Designing a minibinder for ribonuclease H

This site poses a mixed chemical problem: lysines and arginines lie among acidic residues, tryptophan rings and polar amides, and a small helical binder must accommodate them all. The target is ribonuclease H from Nitrosomonas eutropha. Every complex described here is a computed model, and every binding outcome is a prediction drawn from it.

Target sequence: MQLKSDMKRVEIFTDGACKGNPGPGGWGVCLHFNGETREFFGGEPVTTNNRMELLAAIRALQELESLEDNGQQHLQVQLHTDSQYVQKGISEWIHGWKKRGWRTADKKPVKNEALWRELDDLSQRHQVEWFWVRGHNGHAGNERADRLANQGVESVLSKKAD

Starting binder: DDDDEEVSAIYAEYRDEMLAFAREHKDTIDPTDVLEDQGAELFDDNVGEVSDNDLNDIYAALAADVKAVYSQ

Predicted structure:
Amino acid sequence: MQLKSDMKRVEIFTDGACKGNPGPGGWGVCLHFNGETREFFGGEPVTTNNRMELLAAIRALQELESLEDNGQQHLQVQLHTDSQYVQKGISEWIHGWKKRGWRTADKKPVKNEALWRELDDLSQRHQVEWFWVRGHNGHAGNERADRLANQGVESVLSKKAD
Amino acid sequence: DDDDEEVSAIYAEYRDEMLAFAREHKDTIDPTDVLEDQGAELFDDNVGEVSDNDLNDIYAALAADVKAVYSQ
């Protein structure tokens, strides 16, 4: 019996970081596909940790479009995050939000609604399996994503310096 | 110690507001809707301030509190 290897499997690790809440923040993605690794990061000068965690996942899933080669490949996506906010949102809260038209029980807009809607849409399009990684447990992919998120923070701080 | 006091203060803050809202609206609003709002805000406001295990414990305690109000 031959194992079907990682030819169509994408393994993604994401992380967000923020100095202060709100404050300068960054996000990082480490994506493994077909024996290759893609790494990228970004940042925002005034943001929150949870916004960066959401954006990391969104950016990771957006990259899948370039891997699908105009939709010619079917991808099995394993997305790892250490954010319980993202995990609980995707696994628990989003179902109620969608049924209520993205309003809280108090009829206020859901916080980070635009990001949640984008993440939900991407995760449905790409057949995503979510993995919650406990932070600071030594996972190489998670540690790499954490370093990239911190690079995102530093990139924002460097742009503000004259 | 100081961490236990911080966890207790966070829990009490969210519990009091949530239960007041739940008691006022339990005939018209589902308990899961109440919990989801407070859970999302709990994590949004407190990630990085206390441990993930503490946040999960608070969330579980809030869930139990809401269930108790709706069972009365």

Each step edits the parent, the best design so far. Edits always refer to the binder.

Q: What does F43V+D44Y+N56H do to the starting design?

A: Predicted binding is reduced, and the parent stays. Binder F43 lies against target Q84, Y85, K88 and W93, binder D44 pairs with target K111, and binder N56 hydrogen bonds to target Q84 and K88. The variant cannot be placed reliably, and no single edit can be blamed.

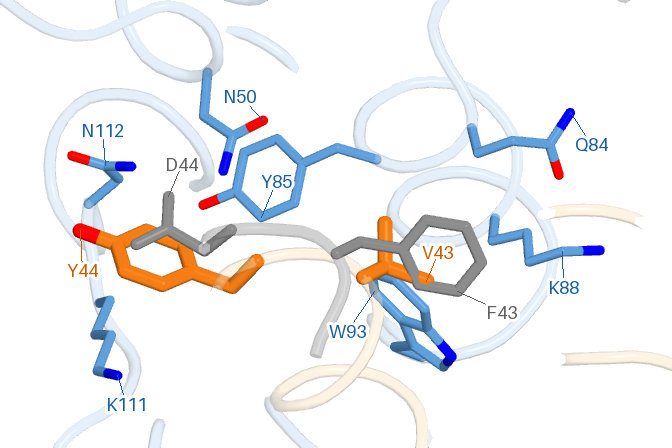
F43V+D44Y near target Y85, W93 and K111, with old side chains gray, new ones orange and target residues blue. These views use one predicted model apiece and draw its polar contacts as dashes; the discussion ignores those that don't recur across predictions.

Q: How does D52E, in helix 3, fare?

A: It is predicted to be tolerated, without a gain, and is not kept. Aspartate only grazes target D82 and Q84. The longer glutamate reaches target S83 and bonds to the Q84 backbone, apparently adding little here.

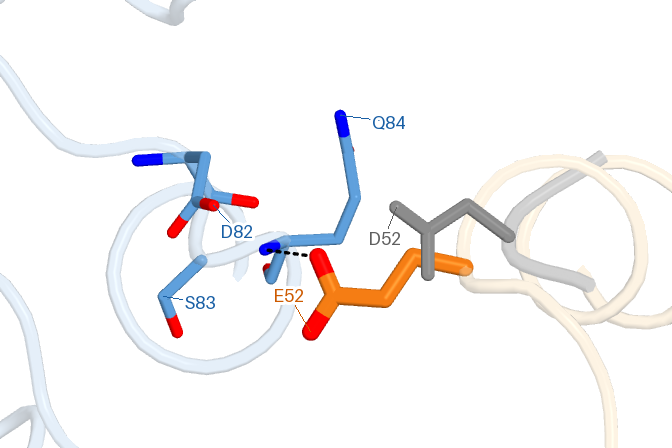
D52E beside target D82, S83 and Q84.

Q: What follows from E36Y+N53D+N56S?

A: A predicted gain makes this the new parent. In helix 2, binder position 36 trades a salt bridge with target R100 for a ring against target E92 and W93. In helix 3, binder D53 gains a salt bridge with target R134, while binder S56 bonds to target Q84 but not K88. Aromatic packing and charge pairing may both contribute.

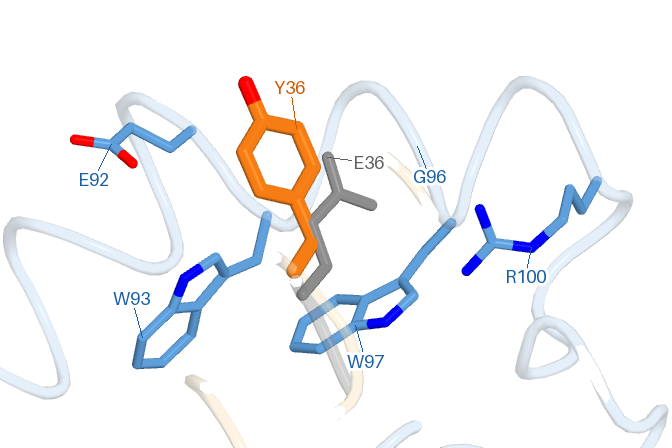
E36Y among target E92, W93 and R100.

Q: What happens with D33N, in helix 2?

A: Predicted binding is essentially unchanged, so the parent stands. Asparagine gives up salt bridges with target K99 and R100, though it touches R100 and A105. Those charge pairs seem dispensable.

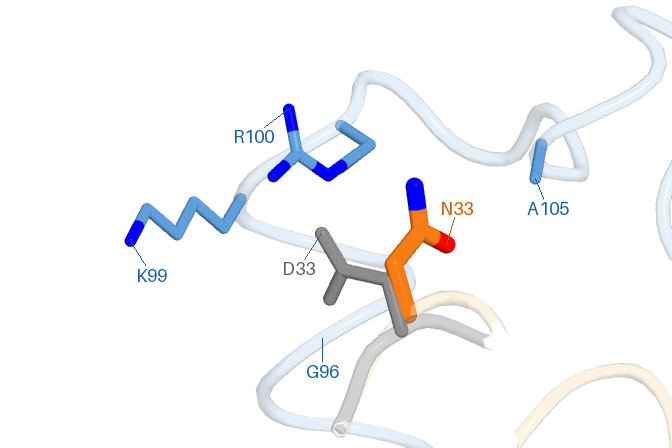
D33N near target K99, R100 and A105.

Q: How does Y36P+D53N+S56N compare?

A: It is computed to be very unfavorable and is dropped. No dependable placement emerges to replace the parent's contacts with target W93, R134 and Q84. This variant differs from the starting design only by proline at binder position 36, which probably disturbs helix 2.

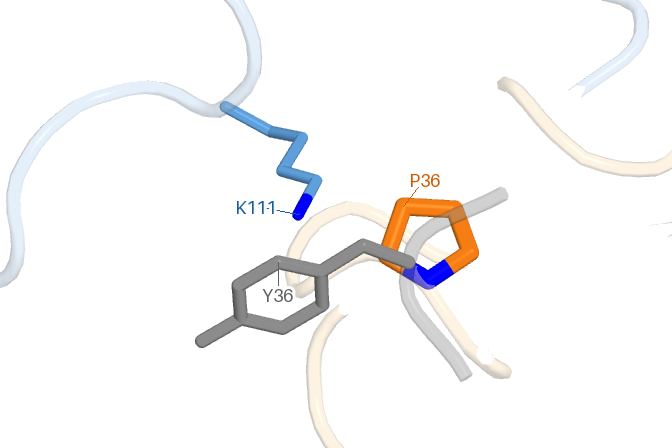
Y36P near target K111, with the old binder overlaid on the new pose.

Q: What is the effect of D33E+D37S+Y59L?

A: The modelled interaction gets weaker, and the parent remains. Binder E33 preserves the salt bridges, but binder S37 loses polar links to target W97, R100 and the A105 backbone. In helix 3, binder L59 still touches target K88 but lacks tyrosine's hydrogen bonds to target E92 and W93. Either loss could matter.

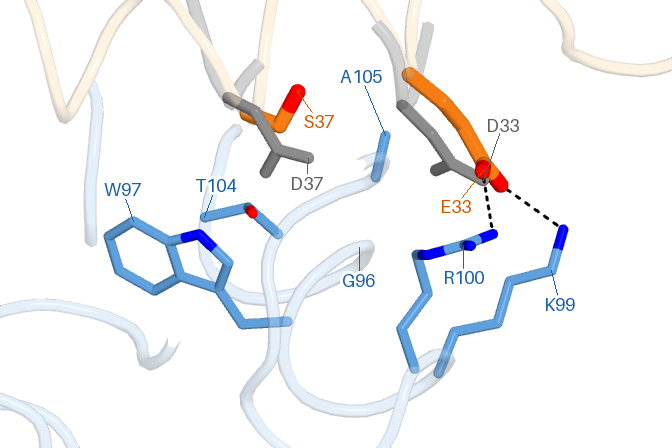
D33E+D37S near target W97, K99, R100 and A105.

Q: Where does Y36D+S56A+Y59E lead?

A: This step is probably a predicted loss and is set aside. Binder D36 and E59 both bring negative charge near target E92, although the new glutamate also pairs with target K88. Binder A56 loses serine's bond to target Q84. Repulsion and the removal of aromatic rings are plausible costs.

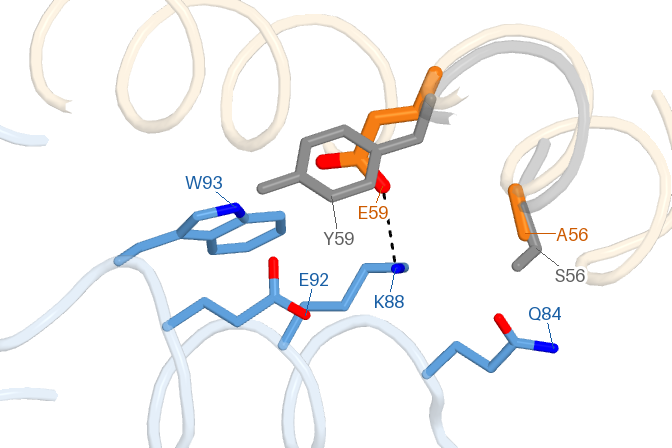
S56A+Y59E near target Q84, K88, E92 and W93.

Q: What about I29F+A40T+V47Q?

A: The combination is predicted to be damaging and is not carried forward. Binder F29 adds contact with target R100, and binder T40 stays against target W93 and W97. Binder Q47 exchanges valine's contact with target N49 for hydrogen bonds to target N21 and N50. Elsewhere, binder D33 loses target R100, and binder F43 loses its backbone bond to target N50. These mixed changes do not single out a cause.

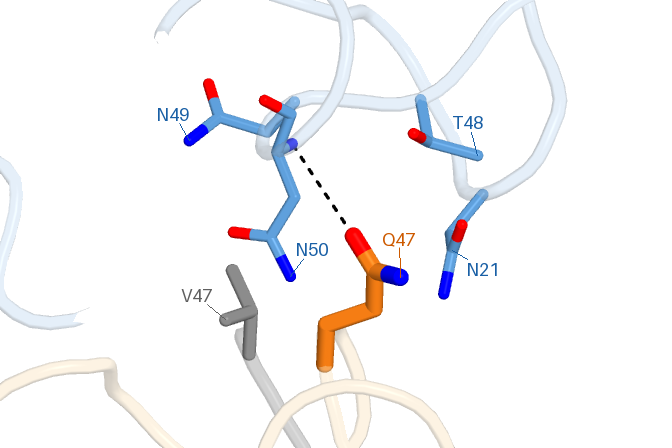
V47Q beside target N21, T48, N49 and N50.

Q: What does V47D do on its own?

A: Predicted binding is greatly improved, and this becomes the parent. Valine in this binder loop merely rests on target N49. Aspartate hydrogen bonds to target T48 and N50 and to the backbone of N49 and N50, while its own backbone bonds to target N21. A short carboxylate likely suits this spot because a target helix begins here, offering backbone NH groups.

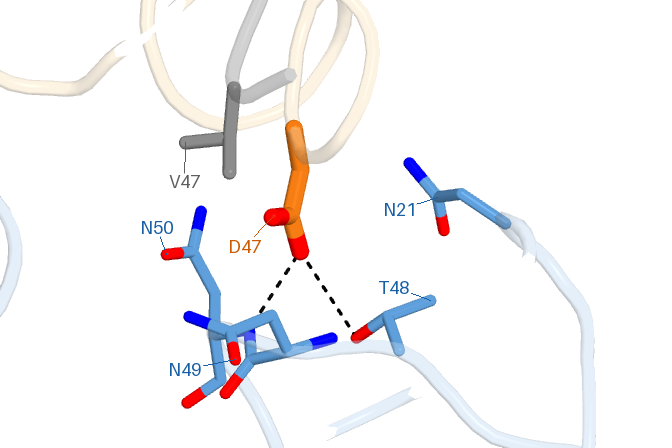
V47D beside target N21, T48, N49 and N50.

Q: How does I10T, in helix 1, turn out?

A: The modelled interaction holds about steady, and the edit is left behind. Neither side chain makes lasting contact with the target, which may explain the indifference.

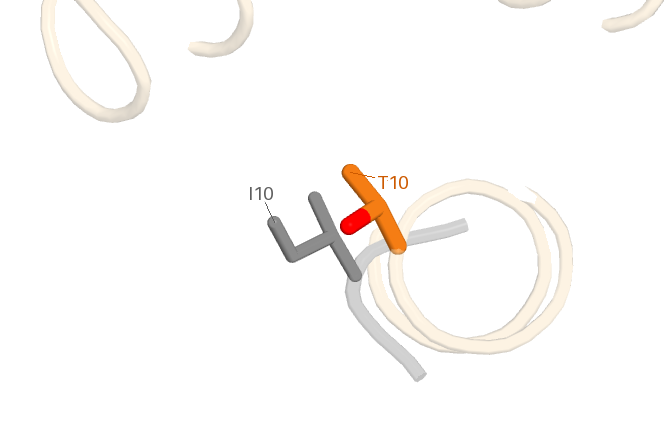
I10T, with no target residue near enough to draw.

Q: What comes of Y36P+D47V+D53N?

A: The predicted loss is large, so the parent stays. Binder V47 gives up the hydrogen bonds around target N50. Binder N53 meets target R134 with a hydrogen bond instead of a salt bridge, and binder P36 retains target W93 but loses E92. Earlier steps cast suspicion on both valine and proline.

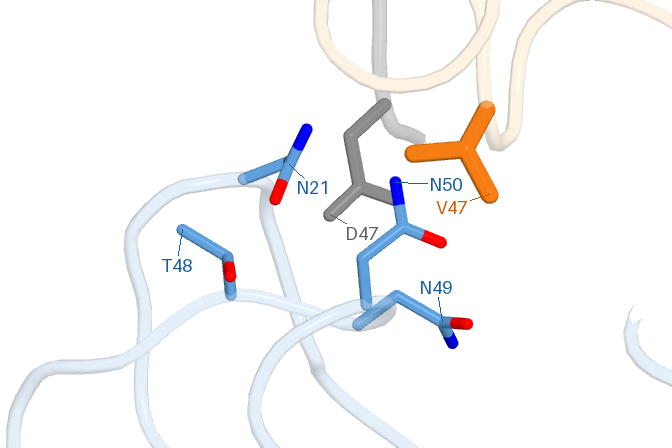
D47V beside target N21, T48, N49 and N50.

Q: How does the design respond to Y36F?

A: The edit is computed to be unfavorable, and tyrosine is retained. Both rings lie against target E92 and W93. The hydroxyl is their only difference and so appears useful, but the contacts do not show why.

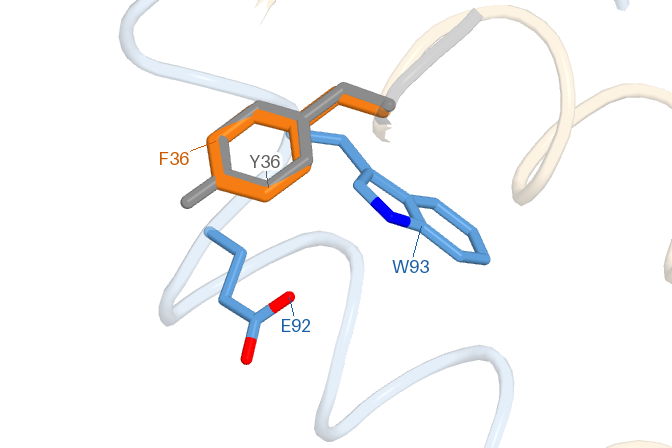
Y36F beside target E92 and W93.

Q: What results from F43V+D47L+Y59R?

A: Predicted binding is sharply reduced, and the variant is discarded. It has no trustworthy placement, so its contacts are unknown. The edits remove the ring against target Y85 and W93, the carboxylate at target N50, and the tyrosine bonded to target E92 and W93. Their separate costs cannot be resolved.

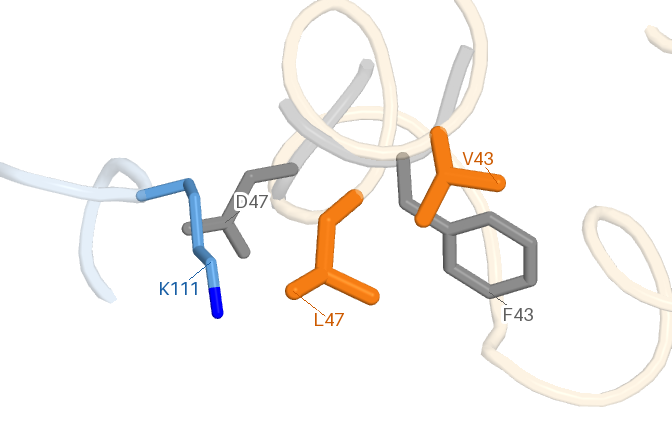
F43V+D47L near target K111, with the old binder overlaid on the new pose.

Q: How does Q38F+D52E+Y59E fare?

A: It is predicted to be advantageous and becomes the parent. Binder position 38, in helix 2, has no steady target contact before or after. Binder E52 adds contact with target S83 and a bond to the target Y85 backbone. Binder E59 swaps tyrosine's hydrogen bonds for a salt bridge with target K88, despite nearby E92. D52E alone is neutral in the starting design, and Y59E also appears in a probable predicted loss, so context may matter and no edit earns sole credit.

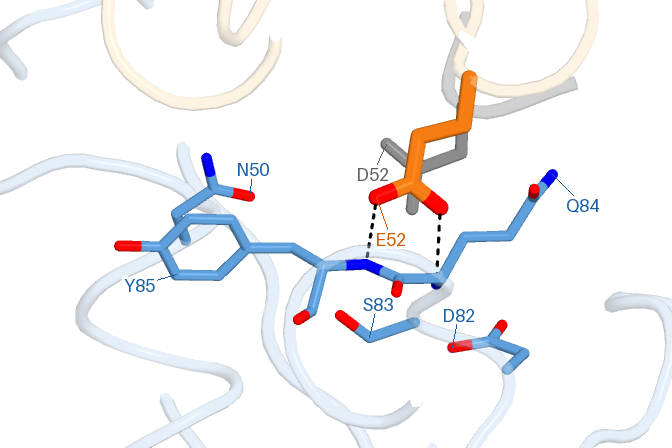
D52E near target S83, Q84 and Y85.

This last parent is the best design overall, carrying E36Y+Q38F+V47D+D52E+N53D+N56S+Y59E. Its interface is confidently modelled, and its predicted binding is far better than that of the start.

Final binder: DDDDEEVSAIYAEYRDEMLAFAREHKDTIDPTDVLYDFGAELFDDNDGEVSEDDLSDIEAALAADVKAVYSQ

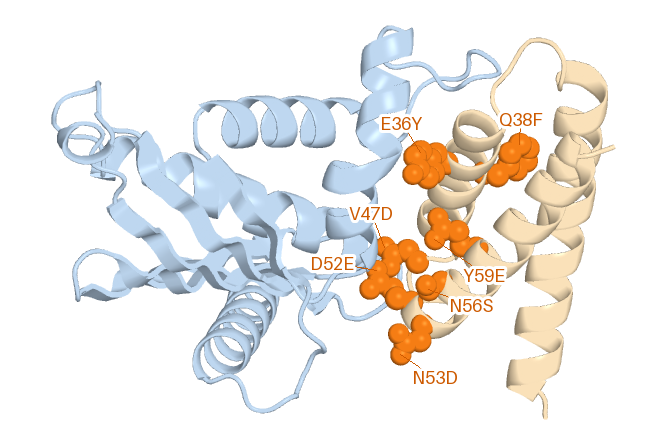
The final complex, with the target pale blue, the binder pale orange and side chains that differ from the start as orange spheres.

The predictions most clearly favor aspartate at binder position 47, bonding around target N49 and N50, and tyrosine over phenylalanine at binder position 36, against target E92 and W93. Evidence from combined edits, which is less direct, supports keeping binder F43 against target Y85, K88 and W93, and binder D37 at the target A105 backbone. The favored design also places acids at binder positions 52, 53 and 59, facing the target's Q84 and Y85 backbone, R134 and K88, respectively.

The models argue against proline at binder position 36 and against replacing binder D47 with a hydrophobic side chain. They do not reward every salt bridge, since the charge on binder D33 seems optional, and they suggest caution about crowding several acids around target E92.